# Nanobody mutations against a bacterial DUF1722 domain-containing protein

Target: MSGARSSGVFIKFHAEHKLLLMSHSEKHCRQMGILLAQAPGRSSLNELSKKYEVLLLDGLKCMATVKKHVNVLQHMLGYFRELITADEKKEMLDIISQYAKSDLPLIVPLTLFRHYVRKYGVKYLADQYYLNPHPAELILKNHA

Starting nanobody, numbered sequentially along the chain: EVQLVESGGGLVQAGGSLRLSCVASGINIRISVIAWYRQPPGNERDWVATIDGGYRAYADSVKGRFTVSRDNAKNTLYLQMNSLEPEDTATYYCWDLDNDIWGQGTLVTVSS

Folding the sequences together gives this model.
């Protein structure tokens, strides 16, 4: 495995953790993306790795709040707008709203989104750790 | 299916301007990290500019001359290229980091 593998490793990590990182800090997640977009073919592995890790640690220090999870759920909805029916869109929006009001725990909208990802075959979302971690892991993160 | 299609390339005289488009399909450009790269004839692909949400970055060689933007309604990104120089001659590609997909490219030729 080569230096190209190293930048590719960060790119793959970022892509798979995008929504999870956004649930902690959209600002840091976006800054990490800007950094990695320069990586193909040119970046020093040591400098890129160090900068990325600093941004990652700083982002993870931010608490994943209800408002941040709502933001992530709204972004996920965008992947479905050309795929879902009006009734399905209303259902997803209603569930997000109920979660935002603290009427439902996070697992409810996540389970609904997992269903629609499977139904419509949305590959990018299927690969997200945000949707795929074991429920116990998700609960532990929310309590931290 | 996830796809990126560039357009707007062509022949332009030095000092001129050109606007490139990158139309995305199956991608939510509001969330994706999308970059412009260029490949000069006989050379490697070079990073030009990136947009991620409200954040933008530019290579030193194009700062002040190139501007990246997006139109969420058209699911399209743009590269506005001003004050073009012969050294800007290249095939320009857009790249979606999150899906690791490249467009087919659009050729820009800047004549003296």
């Amino acid at each position: 495995m080569s230096g190209a593998r190293s930048s590719g490793v960060f790119i793959k990590f970022h892509a798979e953790h995008k929504l999870l990182l956004m649930s902690h800090s959209e600002k840091h997640c976006r800054q990490m993306g800007i950094l990695l977009a320069q990586a193909p073919g040119r970046s020093s592995l040591n400098e890129l790795s160090k900068k990325y890790e600093v941004l990652l640690l700083d982002g993870l220090k931010c608490m994943a709040t209800v408002k941040k999870h709502v933001n992530v759920l709204q972004h996920m909805l965008g992947y479905f707008r050309e795929l879902i029916t009006a009734d399905e869109k209303k259902e997803m929006l209603d569930i997000i709203s109920q979660y935002a009001k603290s009427d439902l725990p996070l697992i409810v909208p996540l389970t609904l989104f997992r269903h629609y990802v499977r139904k419509y075959g949305v590959k990018y979302l299927a690969d997200q750790y945000y949707l795929n971690p074991h429920p116990a892991e998700l609960i532990l993160k929310n309590h931290a | 299916e996830v796809q990126l299609v560039e357009s707007g390339g062509g022949l332009v005289q030095a000092g001129g301007s050109l606007r490139l488009s990158c139309v995305a399909s199956g991608i939510n450009i509001r969330i994706s990290v999308i970059a412009w790269y260029r490949q000069p004839p006989g050379n490697e692909r070079d990073w030009v500019a990136t947009i991620d949400g409200g954040y933008r970055a530019y290579a030193d060689s194009v700062k002040g001359r190139f501007t990246v933007s997006r139109d969420n309604a058209k699911n399209t990104l743009y590269l506005q290229m001003n004050s073009l120089e012969p050294e800007d001659t290249a095939t320009y590609y857009c790249w979606d980091l999150d899906n690791d997909i490249w467009g087919q490219g659009t050729l820009v030729t800047v004549s003296s």

Every structure and binding effect described here is predicted by computation rather than measured.

## N28P

What does proline do at the nanobody's CDR1 position 28? The modelled interface improves. Asn28 hydrogen-bonds to the backbone of target His75 and rests on Tyr79. Pro28 gives up the bond and lies against Gly78 and Tyr79, while binder Ile31 loses two backbone hydrogen bonds. A snug ring and a stiffer loop may outweigh those losses. This variant becomes the parent sequence.

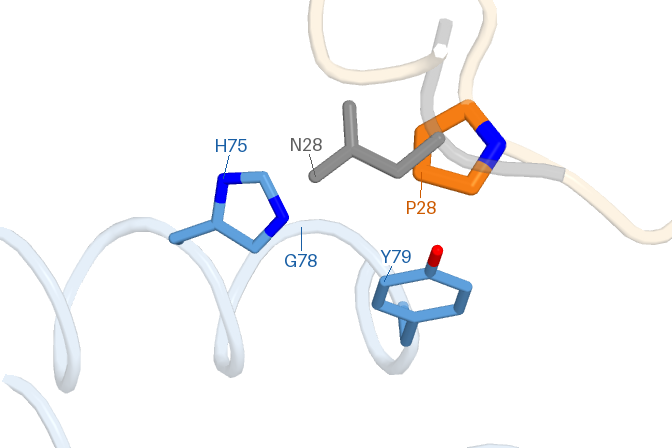
N28P beside target His75, Gly78 and Tyr79, with the old side chain gray, the new one orange and target residues blue. Only one of the repeated predictions is pictured each time, with dashes for its possible hydrogen bonds; the discussion ignores those that don't recur across predictions.

## D100L

How does leucine fare at CDR3 position 100? It is expected to hurt badly. Binder Asp100 rests against target Ile11, which Leu100 only grazes. A hydrophobic neighbor does not guarantee good packing, and a small polar residue may suit this loop better.

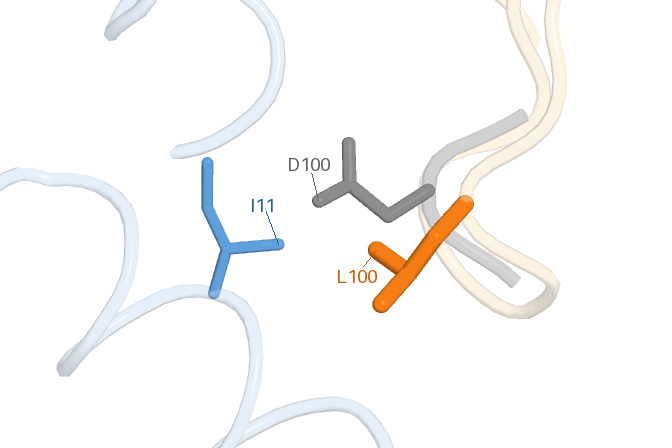
D100L with target Ile11.

## L97F

What happens with phenylalanine at CDR3 position 97? The modelled interface deteriorates sharply. Binder Leu97 fits against target Ile11, Gly33 and Leu36, but with Phe97 the nanobody cannot be placed reliably. The rigid ring is probably too bulky for this spot between helices.

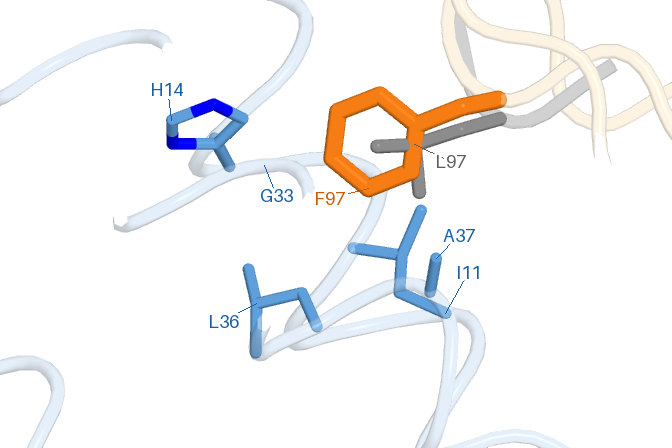
L97F with target Ile11, His14, Gly33, Leu36 and Ala37.

## V33I/D52L/Y55D

How do these CDR1 and CDR2 mutations work together? The variant is far inferior by the score. Binder Ile33 reaches target Gly33, which Val33 only brushes, and Leu52 adds Ile34 to Asp52's contact with target Arg30. Asp55 forms a salt bridge with that arginine and still touches Ile34. These apparent gains do not explain the result, though losing Tyr55's broad ring over both residues may matter.

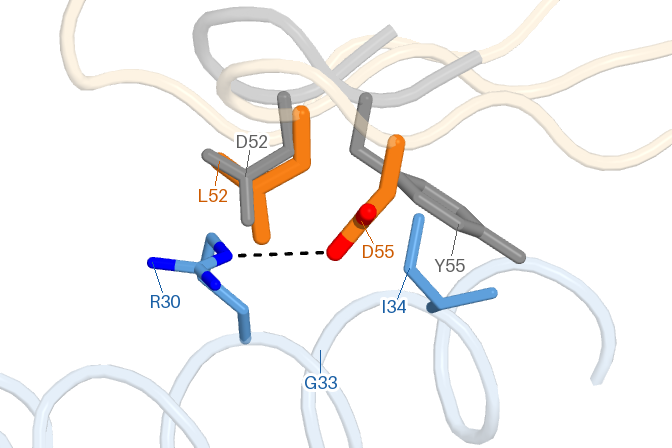
Y55D and D52L with target Arg30, Gly33 and Ile34.

## R30Y/L97P/D100Y

What follows from two tyrosines and a proline in the binding loops? They are expected to reduce affinity greatly. The mutations remove binder Arg30 from near the like-charged target Arg81, but also replace Leu97 and Asp100, which both touch target Ile11. No dependable binding position emerges. Proline may distort CDR3, although no single mutation can be blamed.

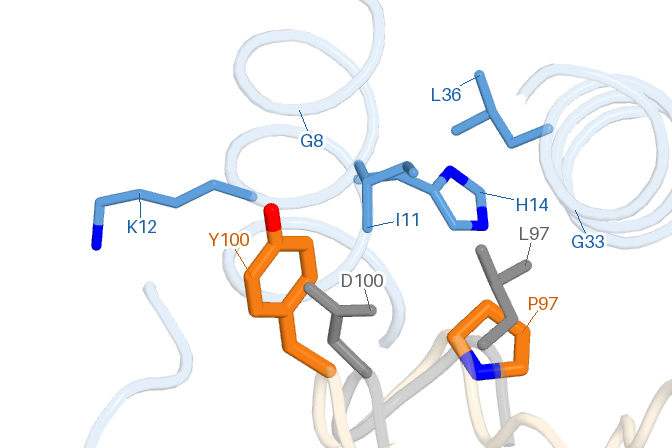
L97P and D100Y near target Ile11, Gly33 and Leu36.

## W95M

Can methionine stand in for tryptophan at CDR3 position 95? The modelled interface deteriorates severely. Binder Trp95 spans target Ile11, Ala37 and Pro40, whereas Met95 scarcely reaches Ile11, and binder Asp100 loses its contact there too. A thin, flexible chain apparently cannot cover the hydrophobic patch as the wide indole ring does.

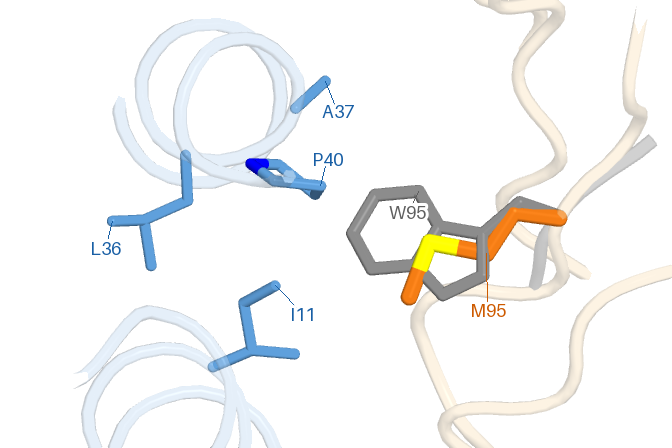
W95M with target Ile11, Leu36, Ala37 and Pro40.

## N99E

What does a negative charge do at CDR3 position 99? The variant is about level by the score. Binder Asn99 and Glu99 both just skim target Tyr124, so the charge seems to find no partner. A new hydrogen bond from framework Tyr37 to the backbone of target Gln38 brings no clear benefit, and the parent sequence is still the N28P design.

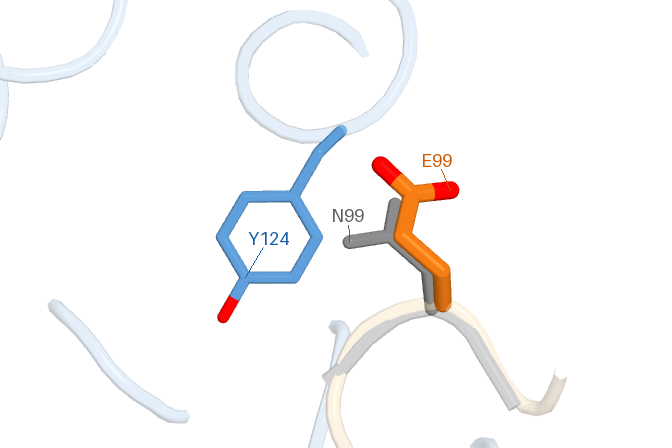
N99E with target Tyr124.

## P28L/V33Y/D98Q

What comes of enlarging two CDR1 residues and neutralizing one in CDR3? The combination is expected to hurt greatly, and its placement on the target is uncertain. It removes binder Pro28 from target Gly78 and Tyr79, and Asp98 from its salt bridge with target Lys18. It also puts a large ring where Val33 sits near target Gly33 and Ala37. Crowding or the lost charge could be responsible.

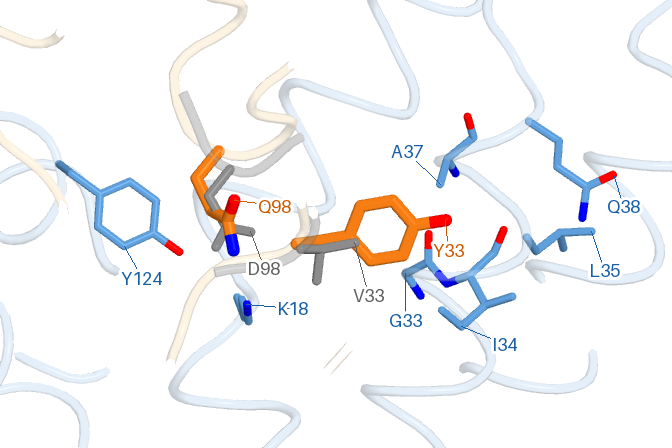
D98Q and V33Y, laid onto the parent's pose, near target Lys18, Gly33, Ala37 and Tyr124.

## R30Y/T50L/D52K

How does tyrosine in CDR1 combine with leucine and lysine in CDR2? By the score, the variant is much inferior, and it has no trustworthy pose. In the parent sequence, Thr50 touches target Ala37 and Asp52 touches target Arg30. Lysine there could repel the arginine. Both variants carrying R30Y fare badly, but neither isolates it.

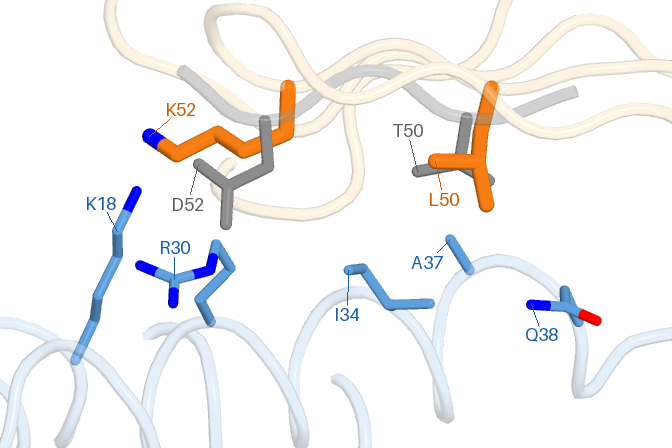
T50L and D52K near target Arg30, Ile34, Ala37 and Gln38.

## N99H/D100N

What do histidine and asparagine do side by side in CDR3? They are expected to enhance affinity. Binder His99 lies against target Tyr79 and Tyr124, where Asn99 hardly makes contact, and Asn100 keeps Asp100's contact with target Ile11. An aromatic ring between two tyrosines is a plausible gain, though the mutations are not tested separately. Both join N28P in the parent sequence.

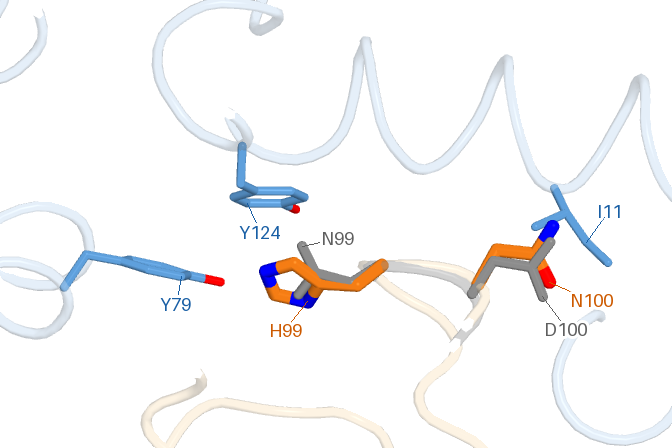
N99H and D100N with target Ile11, Tyr79 and Tyr124.

## S32N

What is the effect of asparagine at CDR1 position 32? It is expected to hurt. Binder Ser32 has no steady contact, while Asn32 hydrogen-bonds to target Tyr79, so the contacts alone do not explain the loss. The bond may not repay the cost of stripping water from the amide.

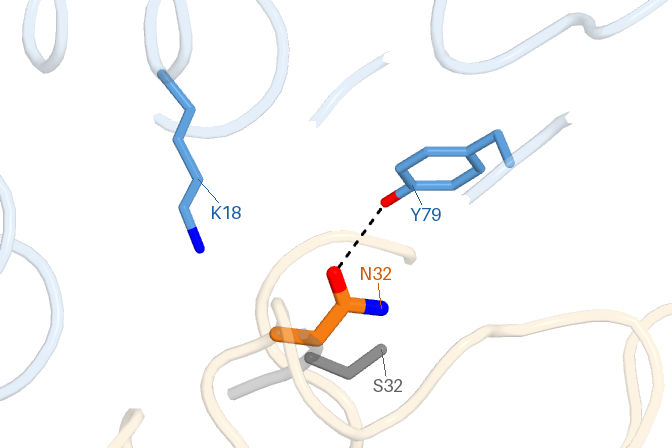
S32N with target Lys18 and Tyr79.

## D52T/L97R/D98N

What if two acids go and CDR3 gains an arginine? The modelled interface deteriorates greatly, and the nanobody adopts a different pose. Binder Asp52 and Asp98 lose their salt bridges with target Arg30 and Lys18. Thr52 now meets target His17, Arg97 meets His69, Leu106 and Tyr130, and Asn98 bonds backbone to backbone with Leu106 and Ile107. Leu97's hydrophobic niche probably cannot accept a charge.

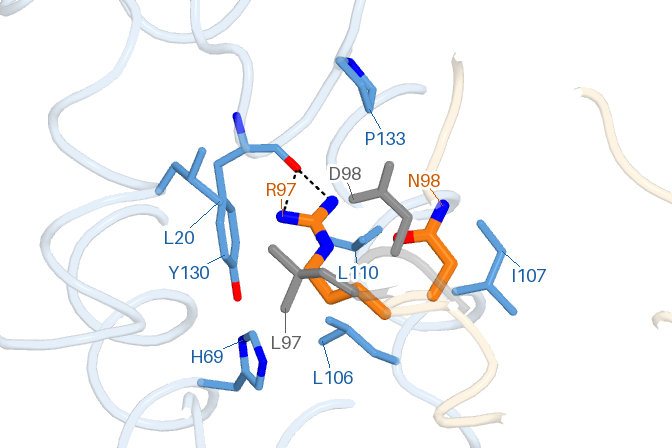
L97R and D98N, with the old binder laid onto the new pose, near target His69, Leu106, Ile107 and Tyr130.

## T50L/D52H/L97I

How do two CDR2 mutations fare alongside isoleucine in CDR3? Together they are expected to reduce affinity. Binder Leu50 trades Thr50's contact with target Ala37 for Ile34 and Gln38. His52 touches target Arg30 without the salt bridge, and Ile97 contacts Leu36 and Ala37, giving up Ile11 and Gly33. Binder Trp102 also leaves target Pro40. The larger residue at 50 may nudge the nanobody out of place.

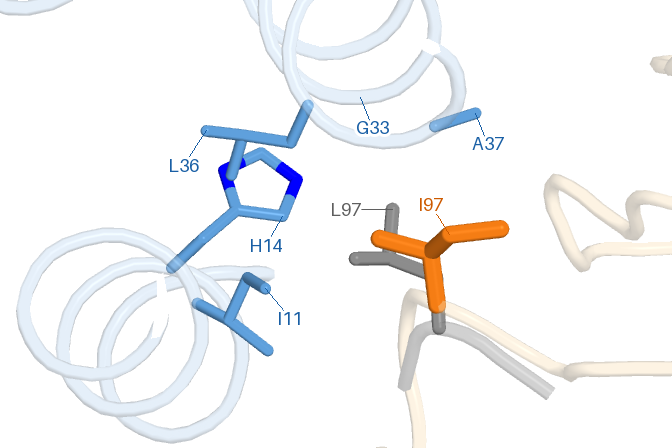
L97I with target Ile11, His14, Gly33, Leu36 and Ala37.

## L97M/D98M/H99F

What does a more hydrophobic CDR3 achieve? This variant is far inferior by the score. Binder Met97 adds target His14 and Ala37 to Leu97's contacts. Met98 touches Ala15, Lys18 and Tyr124 but cannot form Asp98's salt bridge, and Phe99 keeps Tyr124 while losing Tyr79. Extra packing seems a poor trade for leaving target Lys18 without its acidic partner.

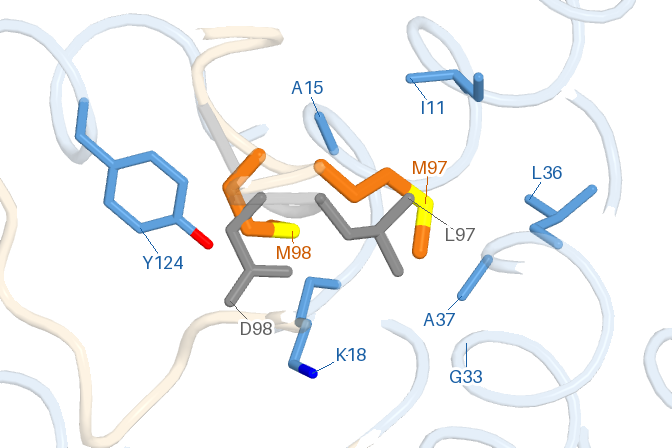
L97M and D98M near target Ile11, Ala15, Lys18, Leu36 and Tyr124.

## S32N/G53E

How does the CDR1 asparagine behave with a glutamate in CDR2? The modelled interface deteriorates. Neither original residue contacts the target steadily. Binder Asn32 again bonds to target Tyr79, while Glu53 approaches the like-charged target Glu26. Repulsion is possible, but S32N is unfavorable by itself, so the glutamate's share is unclear.

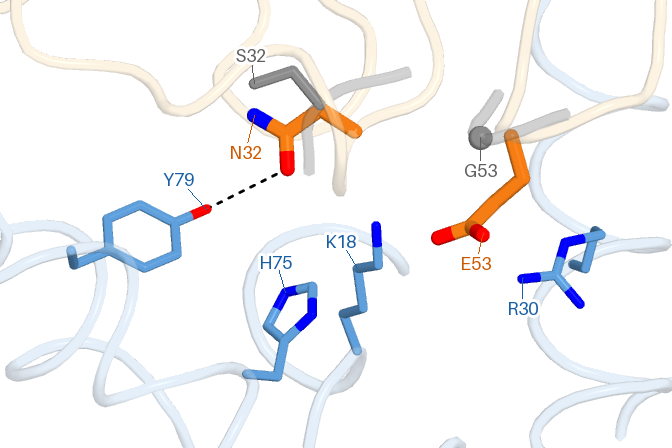
G53E and S32N with target Lys18, Arg30, His75 and Tyr79.

## I31N/D52I/L97I

What about one mutation in each of the three loops? The variant is superior by the score and becomes the parent sequence. Binder Ile31 rests on target His75, Gly78 and Tyr79, whereas Asn31 hydrogen-bonds to His75 and, through its backbone, to Lys18. Ile52 exchanges the salt bridge for packing on target Arg30 and Ile34. Ile97 touches Ala37 in place of Leu97's partners, and binder Asp98 gains hydrogen bonds with target His14 and Tyr124. The richer polar network may explain the gain, but no mutation is isolated, and L97I also appears in an inferior variant.

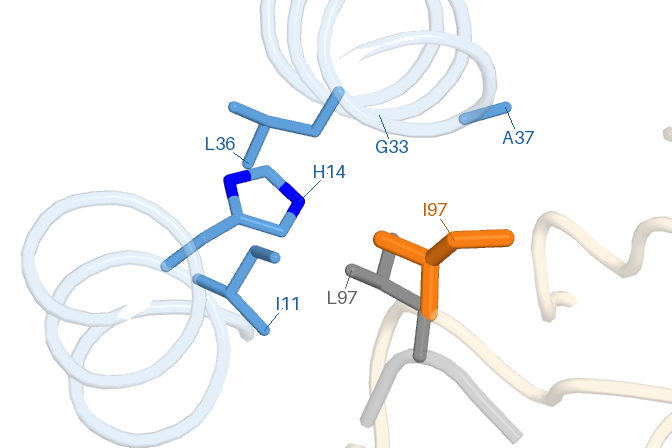
L97I with target Ile11, His14, Gly33, Leu36 and Ala37.

## The resulting design

The best design carries N28P/I31N/D52I/L97I/N99H/D100N. It is far superior to the starting nanobody by the score, and its interface is predicted with confidence.

Final sequence: EVQLVESGGGLVQAGGSLRLSCVASGIPIRNSVIAWYRQPPGNERDWVATIIGGYRAYADSVKGRFTVSRDNAKNTLYLQMNSLEPEDTATYYCWDIDHNIWGQGTLVTVSS

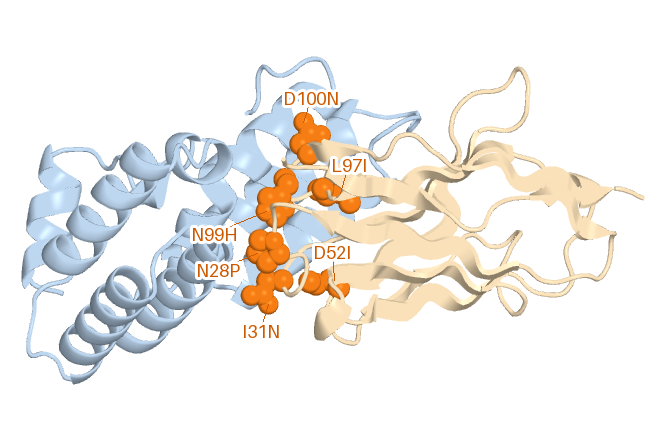
The final complex, with the target pale blue, the binder pale orange and side chains that differ from the start as orange spheres.

## What the predictions favor

The predictions favor a broad aromatic at binder position 95, over target Ile11, Ala37 and Pro40, with leucine or isoleucine at 97 and a small polar residue at 100. They also favor keeping Asp98 paired with target Lys18. Every variant replacing it fares much worse, though always with other mutations present.

Around target His75, Tyr79 and Tyr124, the preferred binder residues are Pro28, Asn31 and His99, which combine ring packing with hydrogen bonds. Against the target helix running from Arg30 to Gln38, the best design uses compact Val33 and Thr50, with Ile52 and Tyr55 on target Ile34 and framework Tyr37 and Trp47 alongside. Only the benefit of Pro28 is shown by a single mutation.

The predictions argue against phenylalanine at 97, methionine at 95, leucine at 100 and asparagine at 32. On weaker evidence from combined mutations, they also discourage charge or proline at 97, leucine at 50 and like charges near target Arg30 or Glu26. Added contacts alone do not ensure a better modelled interface.